# Minibinder design against Desulfitibacter Prp

The target is the ribosomal processing cysteine protease Prp from Desulfitibacter.

Target sequence: MVIVKIIFKDKDNKEIVGFQIEGHAHFSQKGQDIVCSAVSVLAQTTIIGLGKYLCESSFNYSIKDGYLDCKLQNKLTSDENKAAQILLTTMYLGIQSIEESYASHVRILKEV

Starting binder sequence: SFRSLSRELVKRMKDEFKAAVKAIAEVISSGDPDDLKAARKVAGVVFPAAVILLAILGDDDDDEDRSIIESMIDTMSELIDKLDRKRSG

All structures and binding outcomes here are computed predictions, with no affinity measurements behind them.

## 1. A23Q

The starting design is the initial baseline. Its A23, in helix 1, rests against target I34. The A23Q mutant is predicted to bind worse, even though glutamine reaches target D33 and hydrogen-bonds to the backbone of I34. That bond may not repay the cost of drawing a flexible, polar side chain out of water.

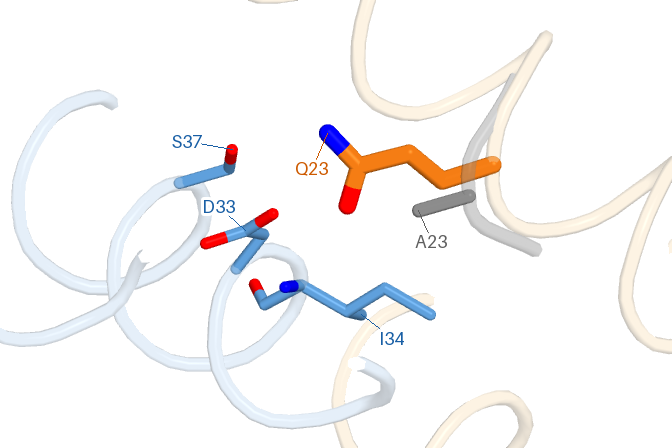
A23Q beside target D33, I34 and S37, with the old side chain in gray, the new one in orange and target residues in blue. Only one of the repeated predictions is pictured each time, with dashes for its possible hydrogen bonds; a bond that most other predictions lack is treated as absent in the text.

## 2. A39I

Binder A39, in helix 2, only grazes target I34. Changing it to isoleucine is predicted to be severely damaging. The mutant has no reliably modelled binding position, so the cause is uncertain, but there may be too little room for a branched side chain.

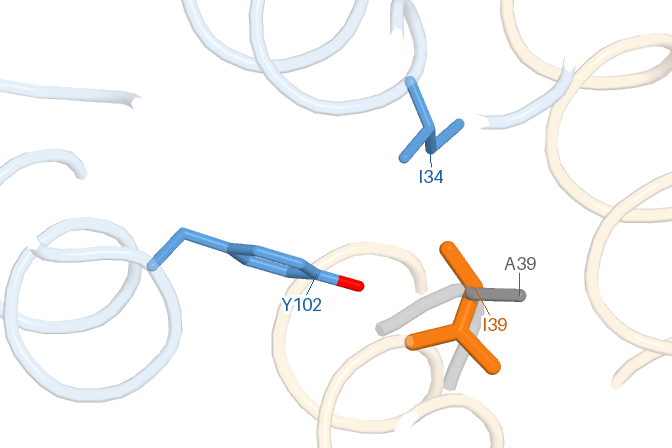
A39I with target I34 and Y102.

## 3. K41L

K41L replaces a helix 2 lysine that lies against target Y102. Predicted binding gets worse. Leucine keeps Y102 and adds target I98 and S101, but the salt bridge from binder D35 to target K30 disappears, as does binder L9's contact with target I47. These distant losses may outweigh the local gain.

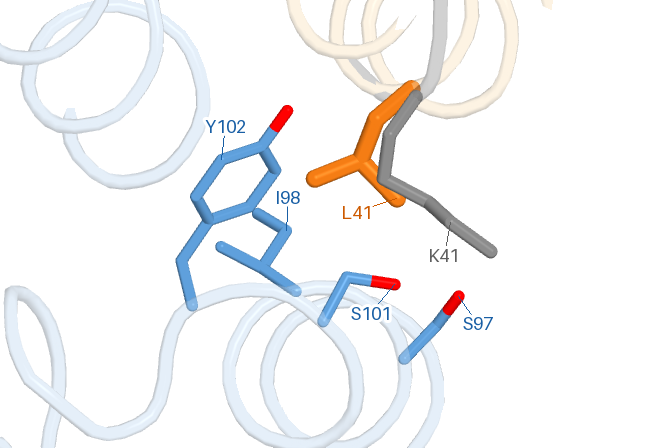
K41L with target S97, I98, S101 and Y102.

## 4. V45P

Binder V45 sits in helix 2 against the hydrophobic target residues L42 and I98. With proline here, the mutant is predicted to bind far worse, and no dependable complex emerges. Proline lacks the backbone NH needed for helical hydrogen bonding and probably distorts the helix.

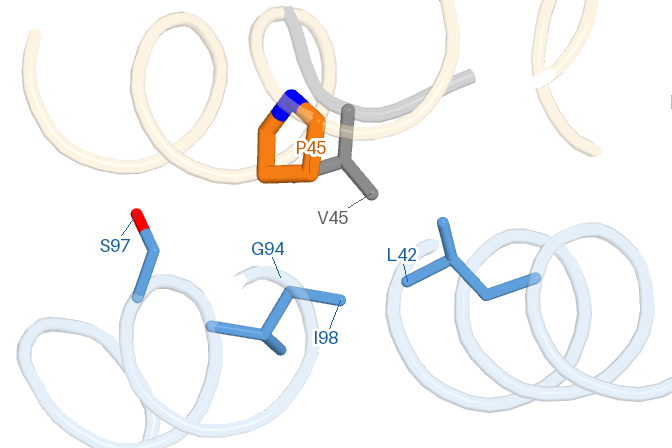
V45P with target L42, G94, S97 and I98.

## 5. A38V

In helix 2, binder A38 touches target Y102 and makes a backbone hydrogen bond with it. The A38V mutation is predicted to be damaging. Valine still touches the tyrosine, but the hydrogen bond and the D35 salt bridge to target K30 are gone. The branched side chain plausibly hinders a close approach.

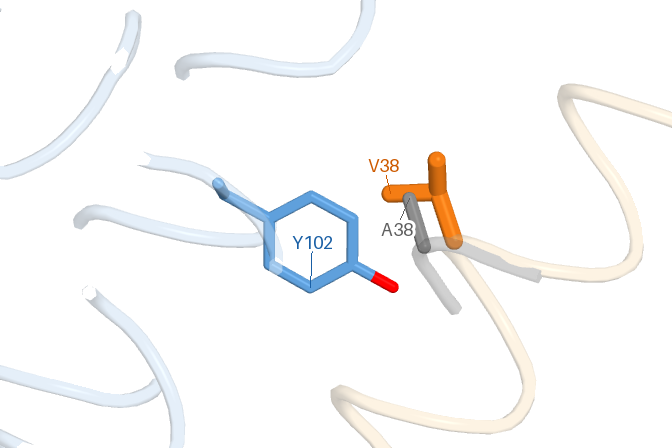
A38V beside target Y102.

## 6. L9Y

Binder L9, in helix 1, nestles among target I47, I48 and Y61. A tyrosine in its place is predicted to bind much worse. The mutant cannot be placed on the target with confidence; perhaps the rigid ring and polar hydroxyl fit this largely hydrophobic patch poorly.

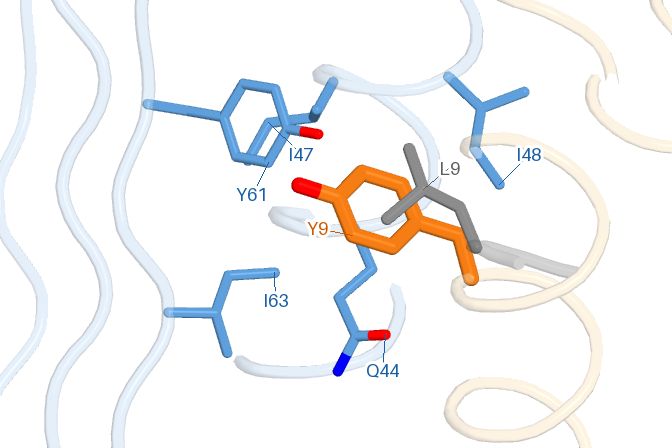
L9Y with target Q44, I47, I48, Y61 and I63.

## 7. V45L

V45L lengthens the helix 2 side chain that meets target L42 and I98. This mutant is predicted to bind worse than the baseline. Leucine keeps I98 but trades L42 for target G94, and the salt bridge between binder D61 and target K52 is lost. Since leucine suits helices well, the likely problem is its shape.

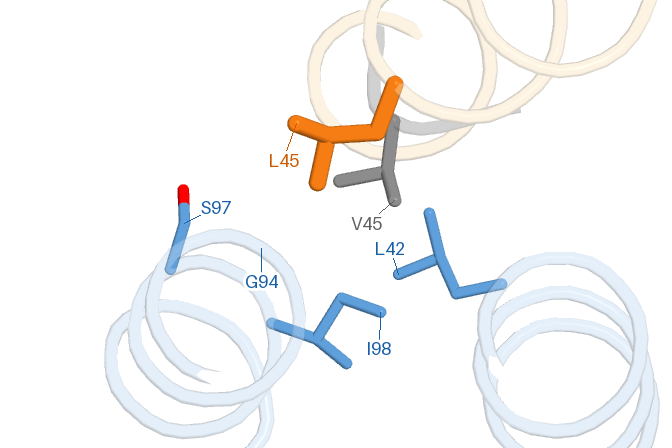
V45L with target L42, G94, S97 and I98.

## 8. I56F

Binder I56, in helix 2, contacts target G49, K52 and Y53. Substituting phenylalanine is predicted to be damaging. It gains target I48 and a backbone hydrogen bond with K52, but leaves Y53, while binder M13 trades target T45 for Q44. The flat ring may fit this surface less snugly than isoleucine.

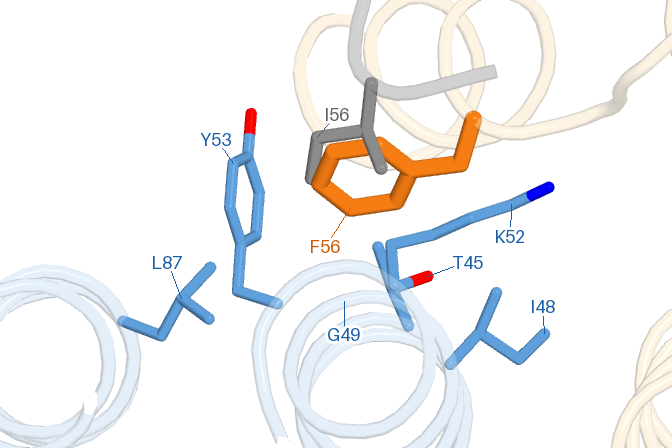
I56F with target T45, I48, G49, K52, Y53 and L87.

## 9. A20L

Binder A20, in helix 1, makes only a glancing contact with target S37. The A20L mutant is predicted to bind far better and becomes the new baseline. Leucine settles against target I34, S37 and A38, and binder M13 picks up target Q44. The longer side chain probably fills a gap, burying hydrophobic surface that alanine could not reach.

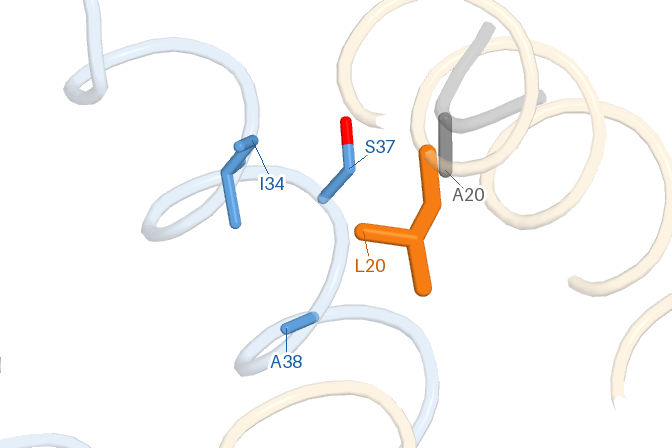
A20L with target I34, S37 and A38.

## 10. L9Y

L9Y is now made on the A20L baseline, where binder L9 touches target Q44, I47, I48 and Y61. The mutation is predicted to be severely damaging here too. Tyrosine swaps I48 for target I63, the binder shifts position, and D35 loses its salt bridge to target K30. This suggests that the ring cannot be accommodated without disturbing the wider interface.

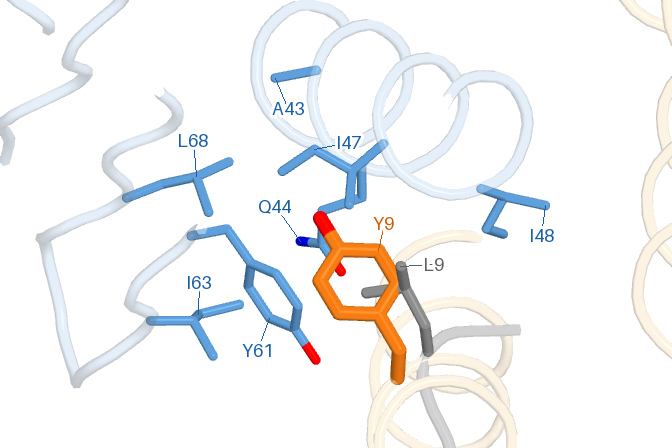
L9Y with target A43, Q44, I47, I48, Y61, I63 and L68.

## 11. L9F

L9F puts a ring without a hydroxyl at the same site, between target Q44, I47, I48 and Y61. The mutant is predicted to bind worse, though by less than with tyrosine. Phenylalanine likewise gives up I48 for I63. The ring's shape seems to be a liability in itself, with tyrosine's hydroxyl adding a further penalty.

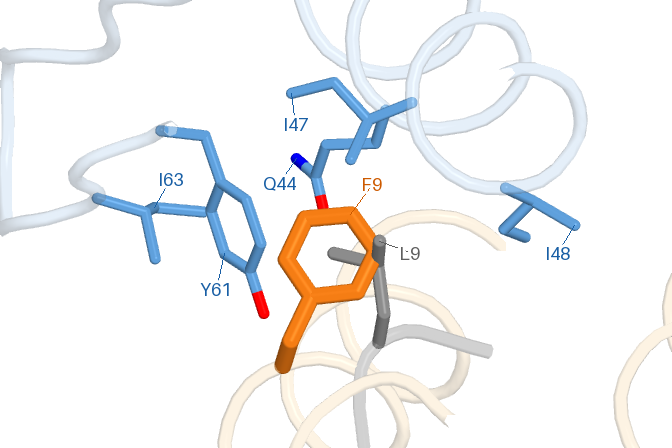
L9F with target Q44, I47, I48, Y61 and I63.

## 12. E16I

Binder E16, in helix 1, lies against target S40. Isoleucine is predicted to be tolerated, with binding about the same, so the baseline keeps E16. The new side chain adds target S37 and V41, but binder M13 loses T45, I48 and its backbone hydrogen bond with Q44 on the target. Gains and losses may cancel.

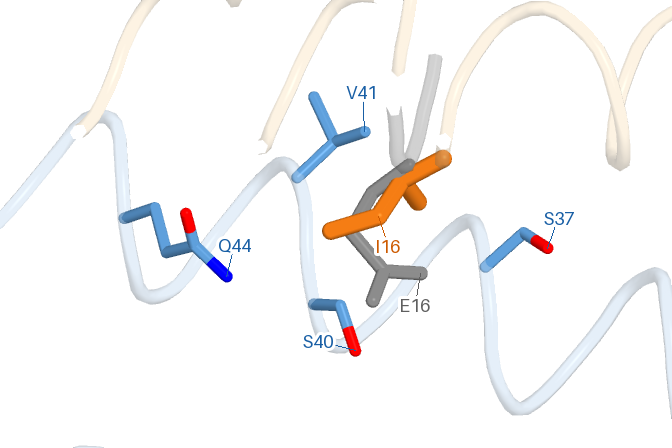
E16I with target S37, S40, V41 and Q44.

## 13. E16A

E16A shortens the same glutamate, which touches target S40, to a methyl group. The mutation is predicted to be advantageous and joins A20L in the baseline. The contacts do not explain this: alanine keeps S40, and nothing new forms. Since isoleucine also removes the charge without a net gain, alanine's small size or its preference for helices may matter.

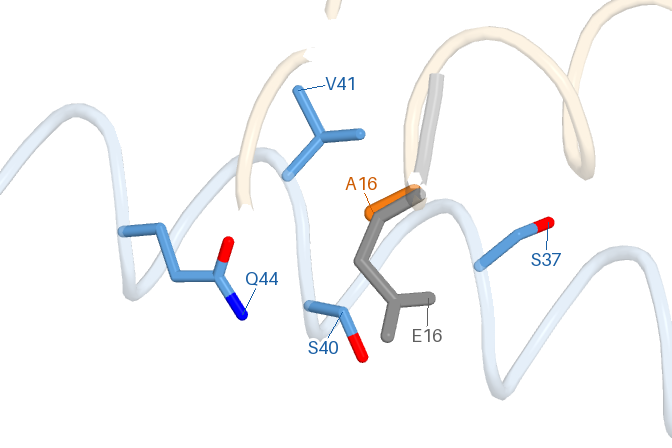
E16A with target S37, S40, V41 and Q44.

## 14. R12N

Binder R12, in helix 1, leans on target I63. Predicted binding is essentially unchanged with asparagine, and the mutation is not carried forward. The shorter side chain just brushes target Q44 and I63, which suggests that arginine's contact and charge contribute little.

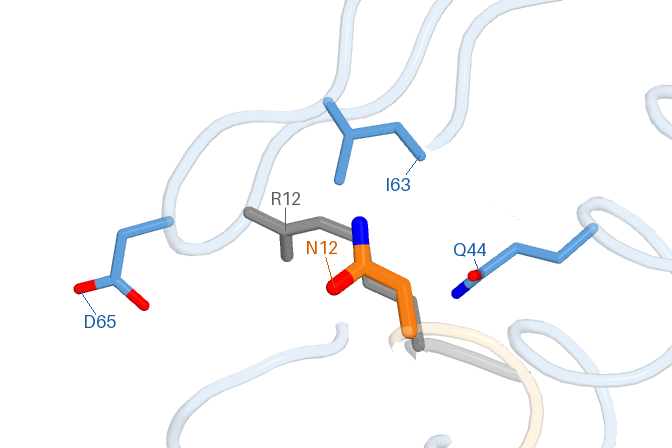
R12N with target Q44, I63 and D65.

## 15. V42I

V42I adds a carbon to a helix 2 side chain that touches target I34 and Y102. The mutant is predicted to bind worse. Isoleucine keeps these contacts and reaches target I98, but binder L20 loses I34. The extra bulk may disturb the packing that A20L introduced.

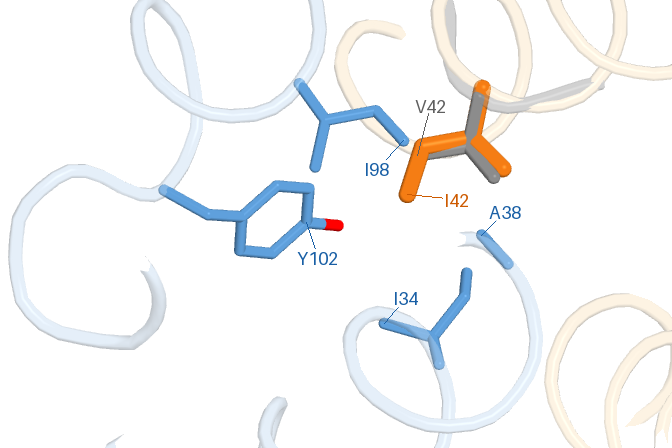
V42I with target I34, A38, I98 and Y102.

## 16. D59N

Binder D59 lies in a loop and has no lasting contact with the target. The D59N mutation is predicted to be tolerated, with no real change in binding, and is not kept. Asparagine makes no stable contact either, so the charge here probably matters little.

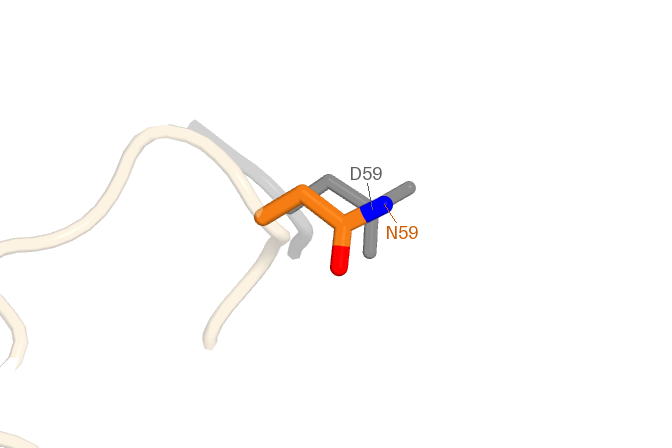
D59N, with no target residue near enough to draw.

## Final design

The best design carries A20L and E16A. It is predicted to bind far better than the starting design, through a confidently modelled interface.

Final binder sequence: SFRSLSRELVKRMKDAFKALVKAIAEVISSGDPDDLKAARKVAGVVFPAAVILLAILGDDDDDEDRSIIESMIDTMSELIDKLDRKRSG

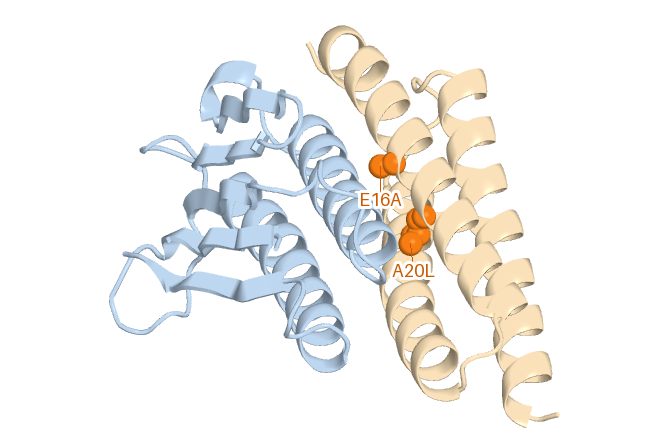
The final complex, with the target in pale blue, the binder in pale orange and the mutated side chains as orange spheres.

## What the predictions favor

The predictions favor two helices that present closely fitting, mostly aliphatic side chains. On binder helix 1, leucine is preferred at position 20, against target I34 and A38, and at position 9, against target Q44, I47 and I48. Alanine does best among the residues tried at 16, facing target S40, and at 23, facing target I34.

On binder helix 2, the predictions favor alanine at 38 beside target Y102, alanine at 39, lysine at 41, valine at 42 and 45, and isoleucine at 56 against target K52 and Y53. Binder M13 and L53 cover target T45 and I48, while binder D35 and D61 form salt bridges with target K30 and K52, although none of these binder residues is mutated here. Binder positions 12 and 59 each accept asparagine.

The predictions argue against aromatic rings at binder positions 9 and 56, proline at 45, glutamine at 23, and larger side chains at 38, 39, 42 and 45. Extra bulk is predicted to pay off at position 20, where there seems to be space to fill. Elsewhere, a new local contact often comes with losses in other parts of the interface.